# Mutating a helical minibinder against a DUF5680 protein

The starting design was a 64-residue minibinder that laid two helices against a DUF5680 domain-containing protein from the Parcubacteria group.

Target sequence: METNMKLAGSTELSQAHLPNLWADALRIFFEAMVSGQEDYVRSPWTVRIKTLVNPSGNGFSRAVAILYNGEPIWDMYTKGQYDERAMPCLEAALRGAYQQRHWLGGRGQQTFALVNVTYRNSAKGAFNKPFRGHELIRFNGSLLGEADTMGGPLIPTW

Starting binder: MELEIEDPRDRRIFDLYLELMRDYVKENKGKSKEDILKQLSKSLEHIIEFLKSVERRQRRRRRR

Modelled complex:
């Protein structure tokens, strides 16, 4: 029977809690996104969210950073454009994924529809690895907008 | 306690939900009433969940 070094992996890491770091970070990510707070603090964690929106409402950017003991360890960035008619569908698609704690590239359901408005999201990677995604929203087949997301850890994950 | 939407962005999203539902009904008068009501029920569930999330955010920001 082979001894499993995963449990003893803390000898390669300086502290025993590091094996759970990314699971804890993901949990705090979803808590923050559901909370709607731009500065979500649950010591030793902080999640910061910054959103820029053109006053006309079509273009936006959104940055999310996760800090542990004040050190940034993960971030993601979304940039795109959406006609305002997309906003209910976008809101619902994002809220659903965050409330269900489904990691979908940091954004919403793979497919979601609100009456005749549809949201699609295609993402690659993982929360604790480099990831990217592309999303779009259509109204009766006509494009209402789209966005791109990219992110990942800011510290070594090995 | 009465819910008032304080954030203008949240208010706009709520108004757009309502516009979308009204437009759906107007554009689909030829469909069965049962089909229309099913879609409106689903949309209403999403509006309710949206309002719950707004209430949680606003309660969190208030001084208590």
């Amino acid at each position: 029977m082979e001894t499993n070094m995963k449990l003893a992996g803390s000898t390669e890491l300086s502290q025993a809690h590091l094996p759970n770091l990314w699971a804890d970070a993901l949990r705090i990510f979803f808590e923050a996104m559901v909370s709607g707070q731009e500065d979500y603090v649950r010591s030793p964690w902080t999640v910061r969210i910054k959103t820029l929106v053109n006053p006309s409402g079509n273009g936006f950017s959104r940055a999310v950073a996760i800090l542990y003991n004040g050190e940034p360890i993960w971030d993601m960035y979304t940039k795109g454009q959406y006609d305002e008619r997309a906003m209910p569908c976008l809101e619902a698609a994002l809220r659903g994924a965050y409330q269900q704690r489904h990691w979908l590239g940091g954004r919403g359901q793979q497919t979601f529809a609100l009456v005749n408005v549809t949201y699609r999201n295609s993402a690659k990677g993982a929360f604790n690895k480099p990831f990217r995604g592309h999303e779009l929203i259509r109204f009766n087949g006509s494009l209402l907008g789209e966005a791109d997301t990219m992110g990942g850890p800011l510290i070594p994950t090995w | 306690m009465e819910l008032e939407i304080e954030d203008p962005r949240d208010r706009r999203i709520f108004d757009l939900y309502l516009e979308l539902m009204r437009d759906y009904v107007k554009e689909n008068k030829g469909k069965s009433k049962e089909d229309i009501l099913k879609q409106l029920s689903k949309s209403l569930e999403h509006i309710i969940e949206f309002l719950k999330s707004v209430e949680r955010r606003q309660r969190r920001r208030r001084r208590r």

All structures here were predicted, and the changes in binding were judged by a computational model rather than measured.

On the binder's first helix, R12 formed a salt bridge with target E84, and L16 rested on target E84 and P88. Binder Y17 lay against target P88 and L114, hydrogen-bonding to the P88 backbone and to target E91. Farther along, binder L20 and Y24 met target V117 and V115, respectively.

On the second helix, H46 sat against target F112 and L114, with its backbone hydrogen-bonded to target R95. Binder F50 leaned on target E91, and binder R57 reached G36 in a target loop.

Each trial mutated the parent sequence, meaning the best design so far.

## Trial 1: I13M/L20R/F50L

I13M/L20R/F50L was far less likely to bind, by the model, which could not place it confidently. Arginine put a long, charged side chain where leucine had met target V117, while F50L removed the ring beside target E91. Either could have hurt, as could the change at the lightly engaged position 13.

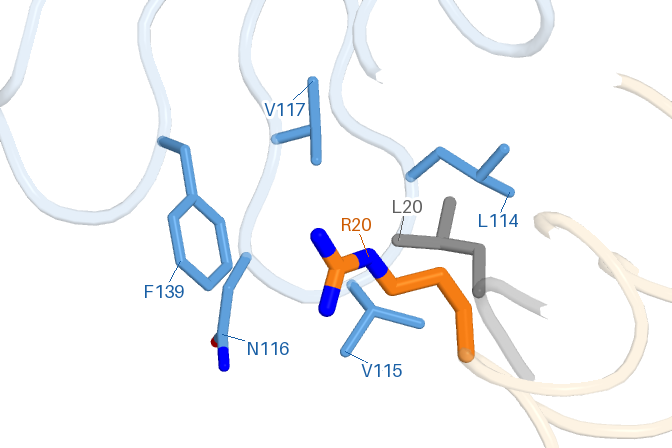
L20R near target V115 and V117, with the old side chain in gray, the new one in orange and target residues in blue. Here and below, any dashes link polar atoms that lie close in one sampled model; the text follows the consensus of the predictions, so the two can differ.

## Trial 2: R12E/L20Y

R12E/L20Y also made binding much less likely in the model and gave no reliable pose. R12E turned the salt-bridge partner of target E84 into a like charge, and tyrosine may have been too bulky beside target V117.

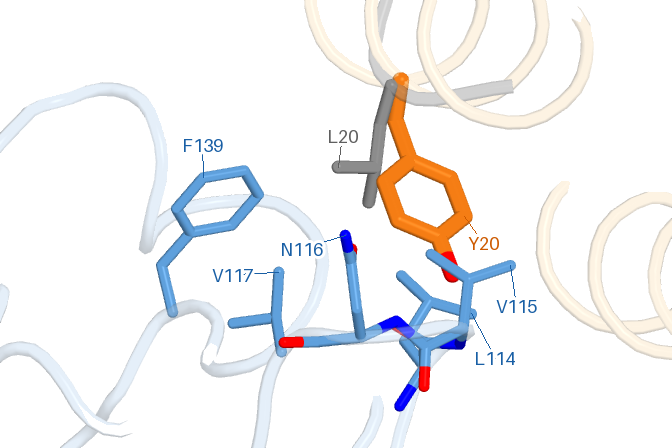
L20Y laid onto the parent's pose, near target V115, V117 and F139.

## Trial 3: L16I/Y17F

With L16I/Y17F, the modelled chance of binding fell sharply, and no dependable complex emerged. Isoleucine branches close to the backbone and may have fitted poorly against target E84 and P88. Phenylalanine lacked the hydroxyl that tyrosine offered to target E91 and the P88 backbone.

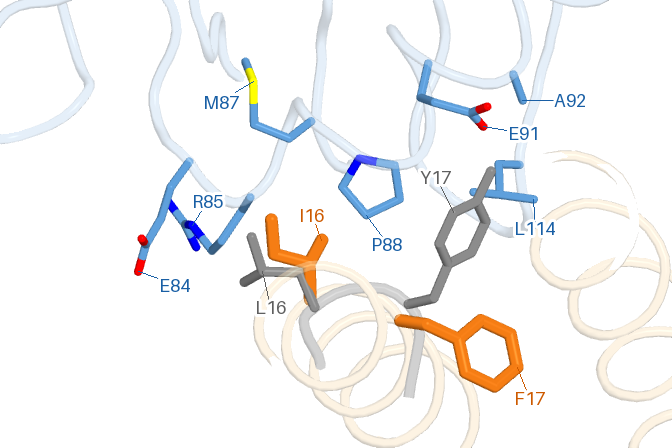
L16I/Y17F overlaid on the parent's pose, with target E84, P88, E91 and L114.

## Trial 4: R12Q/Q39E

R12Q/Q39E was predicted to bind more weakly. Binder Q12 still reached target E84, but through a hydrogen bond instead of a salt bridge. Binder E39 gained contact with target V115, including a hydrogen bond to its backbone. Perhaps that gain could not repay the lost charge pair.

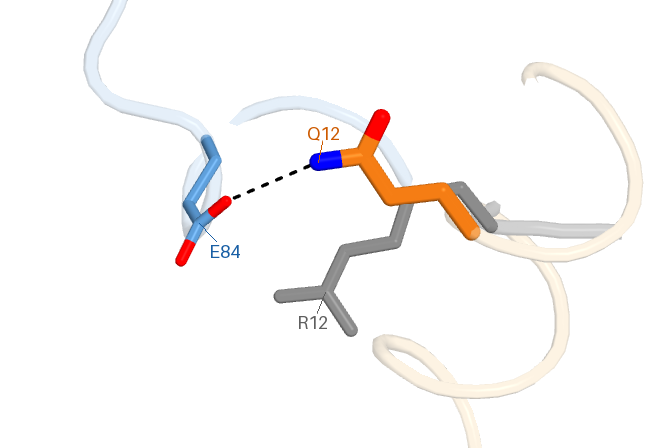
R12Q beside target E84.

## Trial 5: Y17L/E27R/R60L

Y17L/E27R/R60L left predicted binding about the same and was not kept. Binder L17 held on to target P88 and L114 without tyrosine's hydrogen bonds, and binder H46 lost its bond to target R95. New contacts, binder L60 with target S35 and binder I13 with target P88, may have compensated. Position 27 had no steady partner either way.

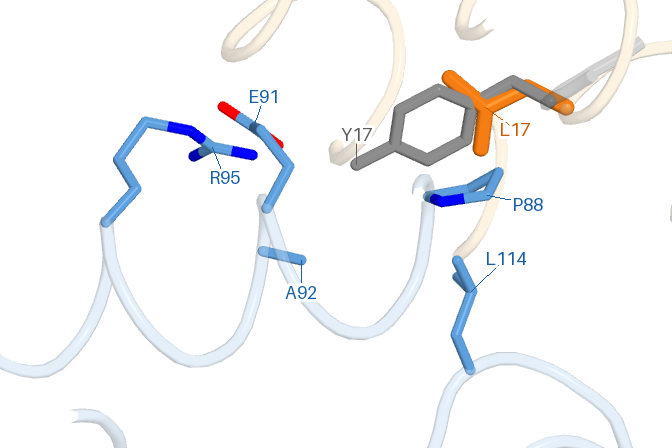
Y17L among target P88, E91 and L114.

## Trial 6: L20Q/D23E

L20Q/D23E was predicted to bind more tightly and became the parent sequence. Where leucine had touched target V117, glutamine hydrogen-bonded to the backbone of target R85, and binder I13 settled against target M87. Position 23 made no lasting contact before or after, so the new amide is the likelier cause, though it was not tested alone.

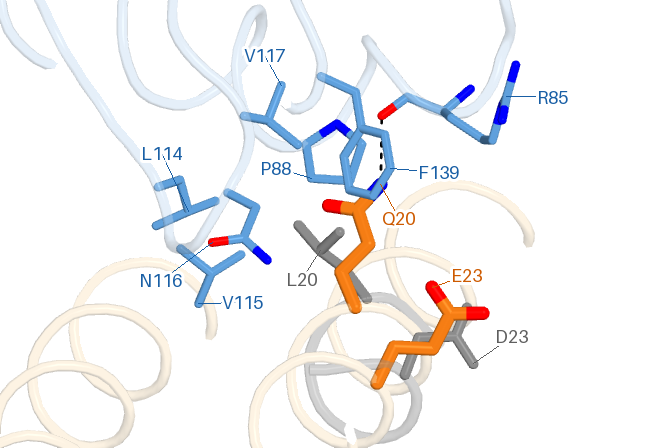
L20Q/D23E with target R85, V117 and F139.

## Trial 7: E27L/S43A

By the model, E27L/S43A was about as likely to bind as the new parent sequence, which stayed. Binder position 27 swapped a hydrogen bond to target N116 for nonpolar contact with target F139, apparently an even trade. Position 43 only grazed target L114 and V115 in both forms.

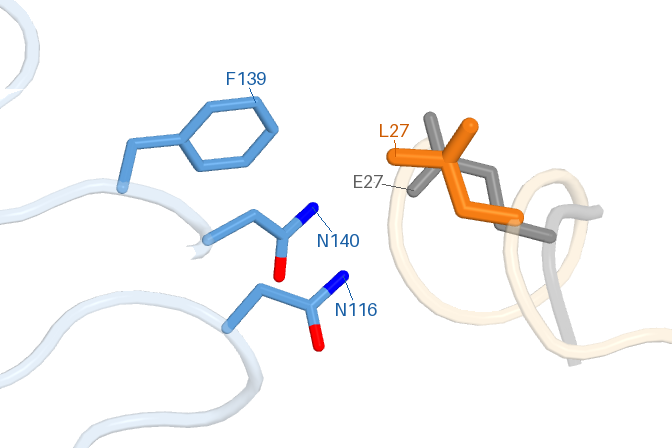
E27L near target N116 and F139.

## Trial 8: F50L/R56K

Predicted binding was much weaker with F50L/R56K. The smaller leucine only brushed target E91 and R95, and position 56 lost its faint contact with target V34. Binder R57 and R60 also let go of target G36 and Q37, suggesting that the ring had helped seat the end of the second helix.

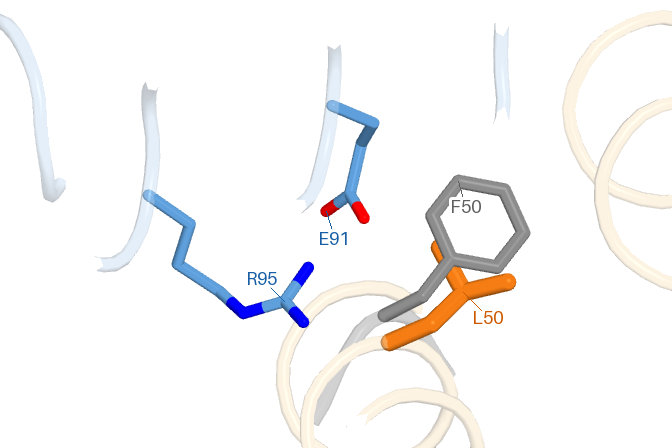
F50L beside target E91 and R95.

## Trial 9: E27Q/K42E/S53R

The model expected E27Q/K42E/S53R to bind more weakly. Binder Q27 kept the hydrogen bond to target N116, but K42E removed one to the backbone of target A113. Binder R53 gained a salt bridge with target E91 while pressing against the like-charged target R95. That may have disturbed its neighbours: target R95 lost contacts with binder H46 and E49, and binder R57 left target G36.

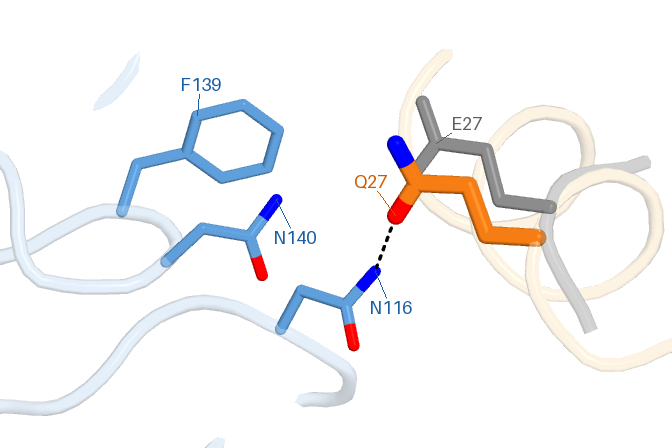
E27Q near target N116 and F139.

## Trial 10: R9I/F50N/R60T

R9I/F50N/R60T was far less likely to bind, by the model, and had no convincing placement. Binder R9 had been peripheral, but the other mutations shortened side chains that had rested on target E91, S35 and Q37. Both may have loosened the second helix's hold.

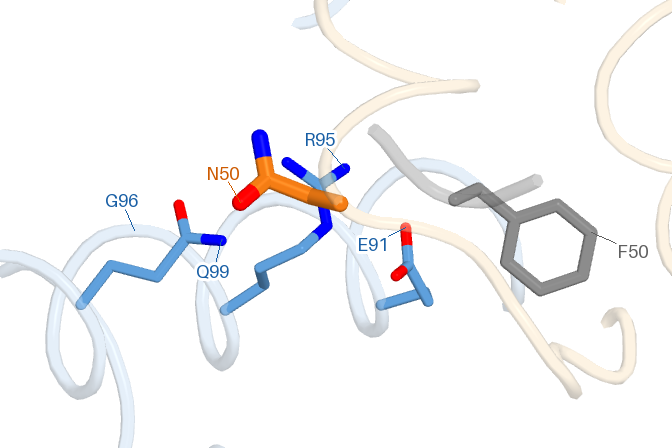
F50N laid onto the parent's pose, near target E91 and R95.

## Trial 11: R12Q/E27I

R12Q/E27I greatly lowered the modelled likelihood of binding, leaving the pose uncertain. It removed the charge paired with target E84 and the group that hydrogen-bonded to target N116. Since the N116 bond had seemed replaceable in trial 7, suspicion falls more on R12Q.

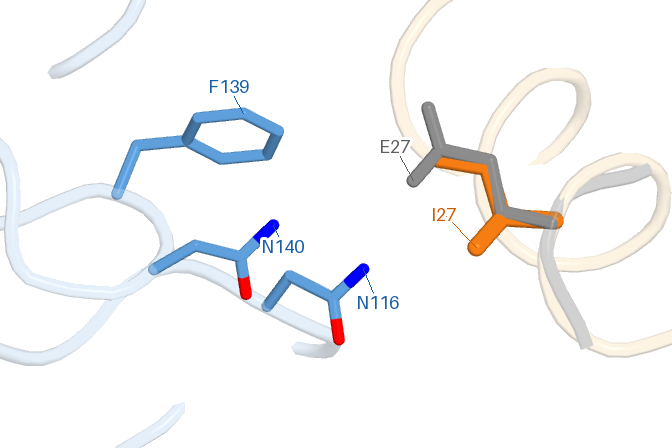
E27I overlaid on the parent's pose, with target N116 and F139.

## Trial 12: N28Q/K42Q

N28Q/K42Q was predicted to bind more weakly. Neither glutamine held a steady contact. Binder N28 had only skimmed target N116, whereas binder K42 had hydrogen-bonded to the backbone of target A113. As in trial 9, losing lysine's reach to that strand plausibly contributed.

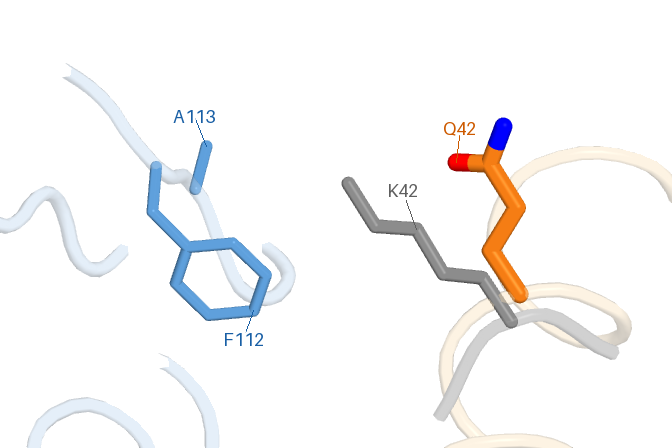
K42Q beside target F112 and A113.

## Trial 13: R12W/L16I/F50A

The model rated R12W/L16I/F50A much less likely to bind and found no trustworthy pose. The mutations removed the charge facing target E84, reshaped the side chain on target P88 and stripped the ring from beside target E91. Their separate costs could not be untangled.

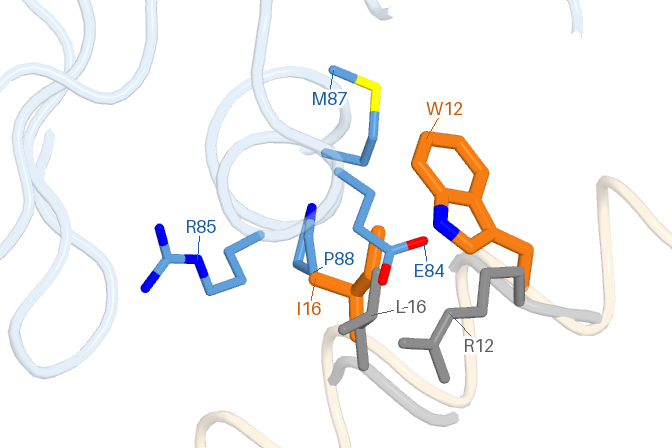
L16I and R12W laid onto the parent's pose, near target E84 and P88.

## Trial 14: Q20D/S53A/R56Y

Q20D/S53A/R56Y was predicted to bind far more weakly. Binder D20 formed a salt bridge with target R85 in place of the backbone hydrogen bond, and binder Y56 met target S35. Binder A53 lost a marginal contact with target E91, while binder R60 came near the like-charged target R42. That repulsion may have mattered, as may aspartate's inability to donate a hydrogen bond, but the contacts do not fully explain so large a drop.

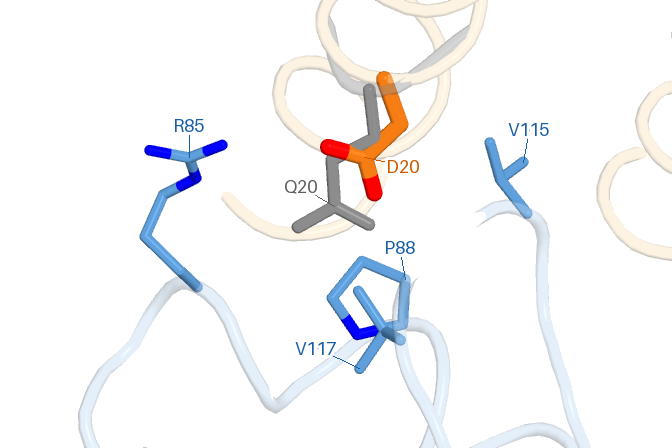
Q20D with target R85, P88 and V117.

## Trial 15: I13Q/Y17K/E49G

For I13Q/Y17K/E49G, computed binding was much weaker. Binder K17 made a salt bridge with target E91, and binder Q13 bonded to the backbone of target E84. However, target L114 lost binder positions 17 and 46, target R95 lost contacts with positions 46 and 49, and binder F50 left target E91. The new polar contacts apparently could not replace that packing, and glycine may also have destabilized the second helix.

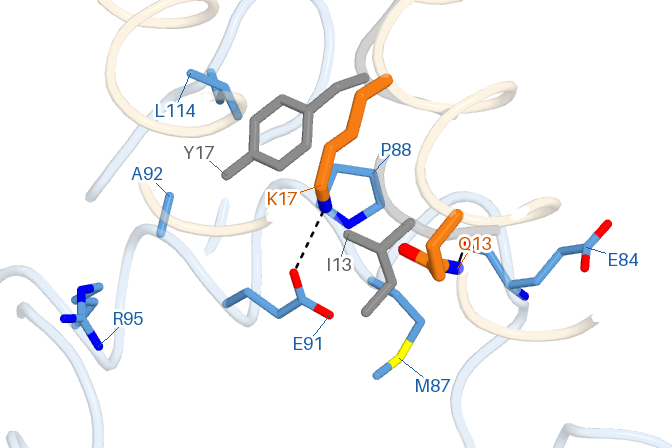
Y17K and I13Q among target E84, M87, P88 and E91.

## Trial 16: R9K/Q39I/F50L

R9K/Q39I/F50L was expected to bind far more weakly. Binder K9 had no stable partner, binder I39 gained contact with target V115, and this time binder L50 still lay against target E91. As in trial 8, though, binder R57 lost target G36. Merely touching E91 was seemingly not enough to do the ring's job.

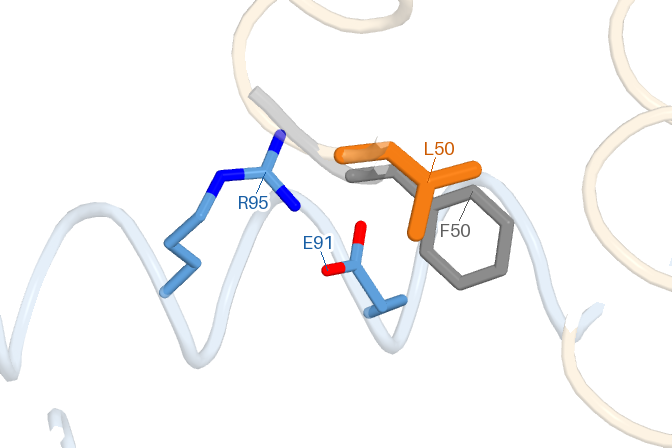
F50L with target E91 and R95.

## Trial 17: Q20N/H46E/E49A

Q20N/H46E/E49A was predicted to bind more tightly and was carried forward as the parent sequence. Binder N20 preserved the hydrogen bond to the backbone of target R85. Binder E46 kept histidine's contacts with target A92, F112 and L114 and its backbone bond to target R95, while the side-chain hydrogen bond to R95 became a salt bridge.

Binder A49 largely withdrew from target R95, and binder I13 left target M87. The new charge pair is an appealing explanation for the gain, but no variant isolated it.

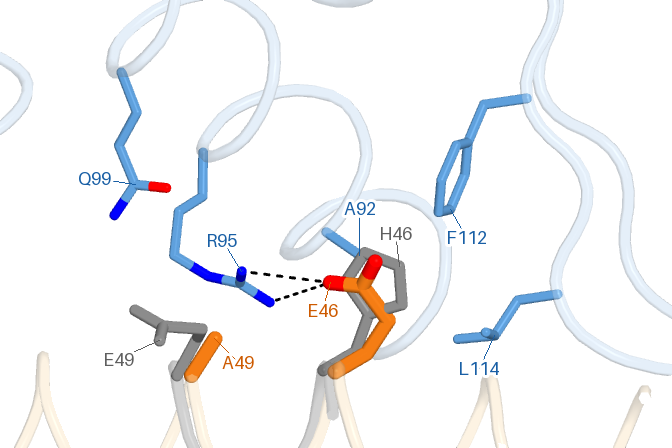
H46E/E49A with target A92, R95, F112 and L114.

## Trial 18: R12Y/N20W/Y24A

R12Y/N20W/Y24A was far less likely to bind, by the model, with no settled pose. It removed the charge opposite target E84, replaced the small amide at target R85 with a bulky ring, and took away the tyrosine covering target V115 and N116. Any of these could have unseated the first helix.

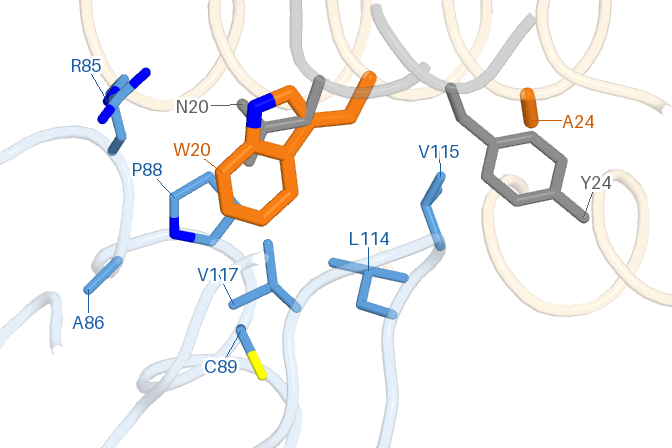
N20W/Y24A overlaid on the parent's pose, near target R85, P88 and V115.

## The final design

The best design came from trial 17. It differed from the start by L20N/D23E/H46E/E49A and was predicted to bind more tightly, with a confidently modelled interface in which binder E23 also touched target F139.

Final binder: MELEIEDPRDRRIFDLYLENMREYVKENKGKSKEDILKQLSKSLEEIIAFLKSVERRQRRRRRR

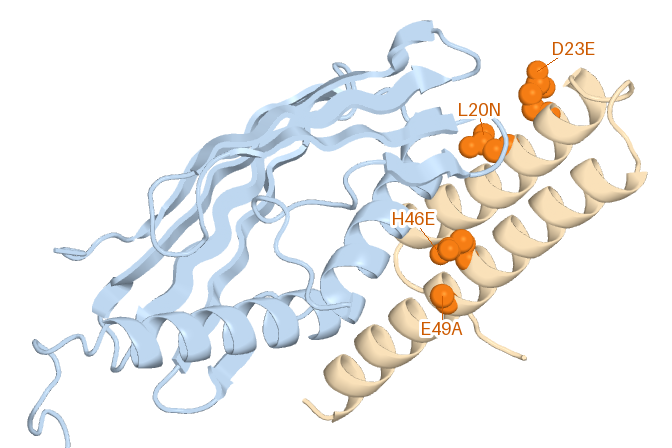
The final complex, with the target in pale blue, the binder in pale orange and side chains that differ from the start as orange spheres.

## What this target wants from a binder

Every trial combined mutations, so these preferences are inferences.

On the binder's first helix, the predictions favored arginine at 12 to pair with target E84, leucine at 16 against target P88, and a side chain with a nonpolar face at 17 over target P88 and L114. Tyrosine there added hydrogen bonds, although leucine was tolerated in one combination. Position 20 did best with a neutral amide bonded to the backbone of target R85, while tyrosine at 24 covered target V115 and N116.

On the second helix, they favored lysine at 42 for the backbone of target A113, and glutamate at 46 to lie on target F112 and L114 while pairing with target R95. Phenylalanine at 50 rested on target E91, with arginines at 57 and 60 reaching the target's G36 and Q37 loop.

The predictions argued against removing the positive charge at binder 12 or 42, putting isoleucine at 16, placing a charged or bulky aromatic residue at 20, or shrinking F50. They also gave little reason to chase salt bridges for their own sake: a new one accompanied tighter predicted binding only where the mutated residue kept its existing packing and backbone hydrogen bond.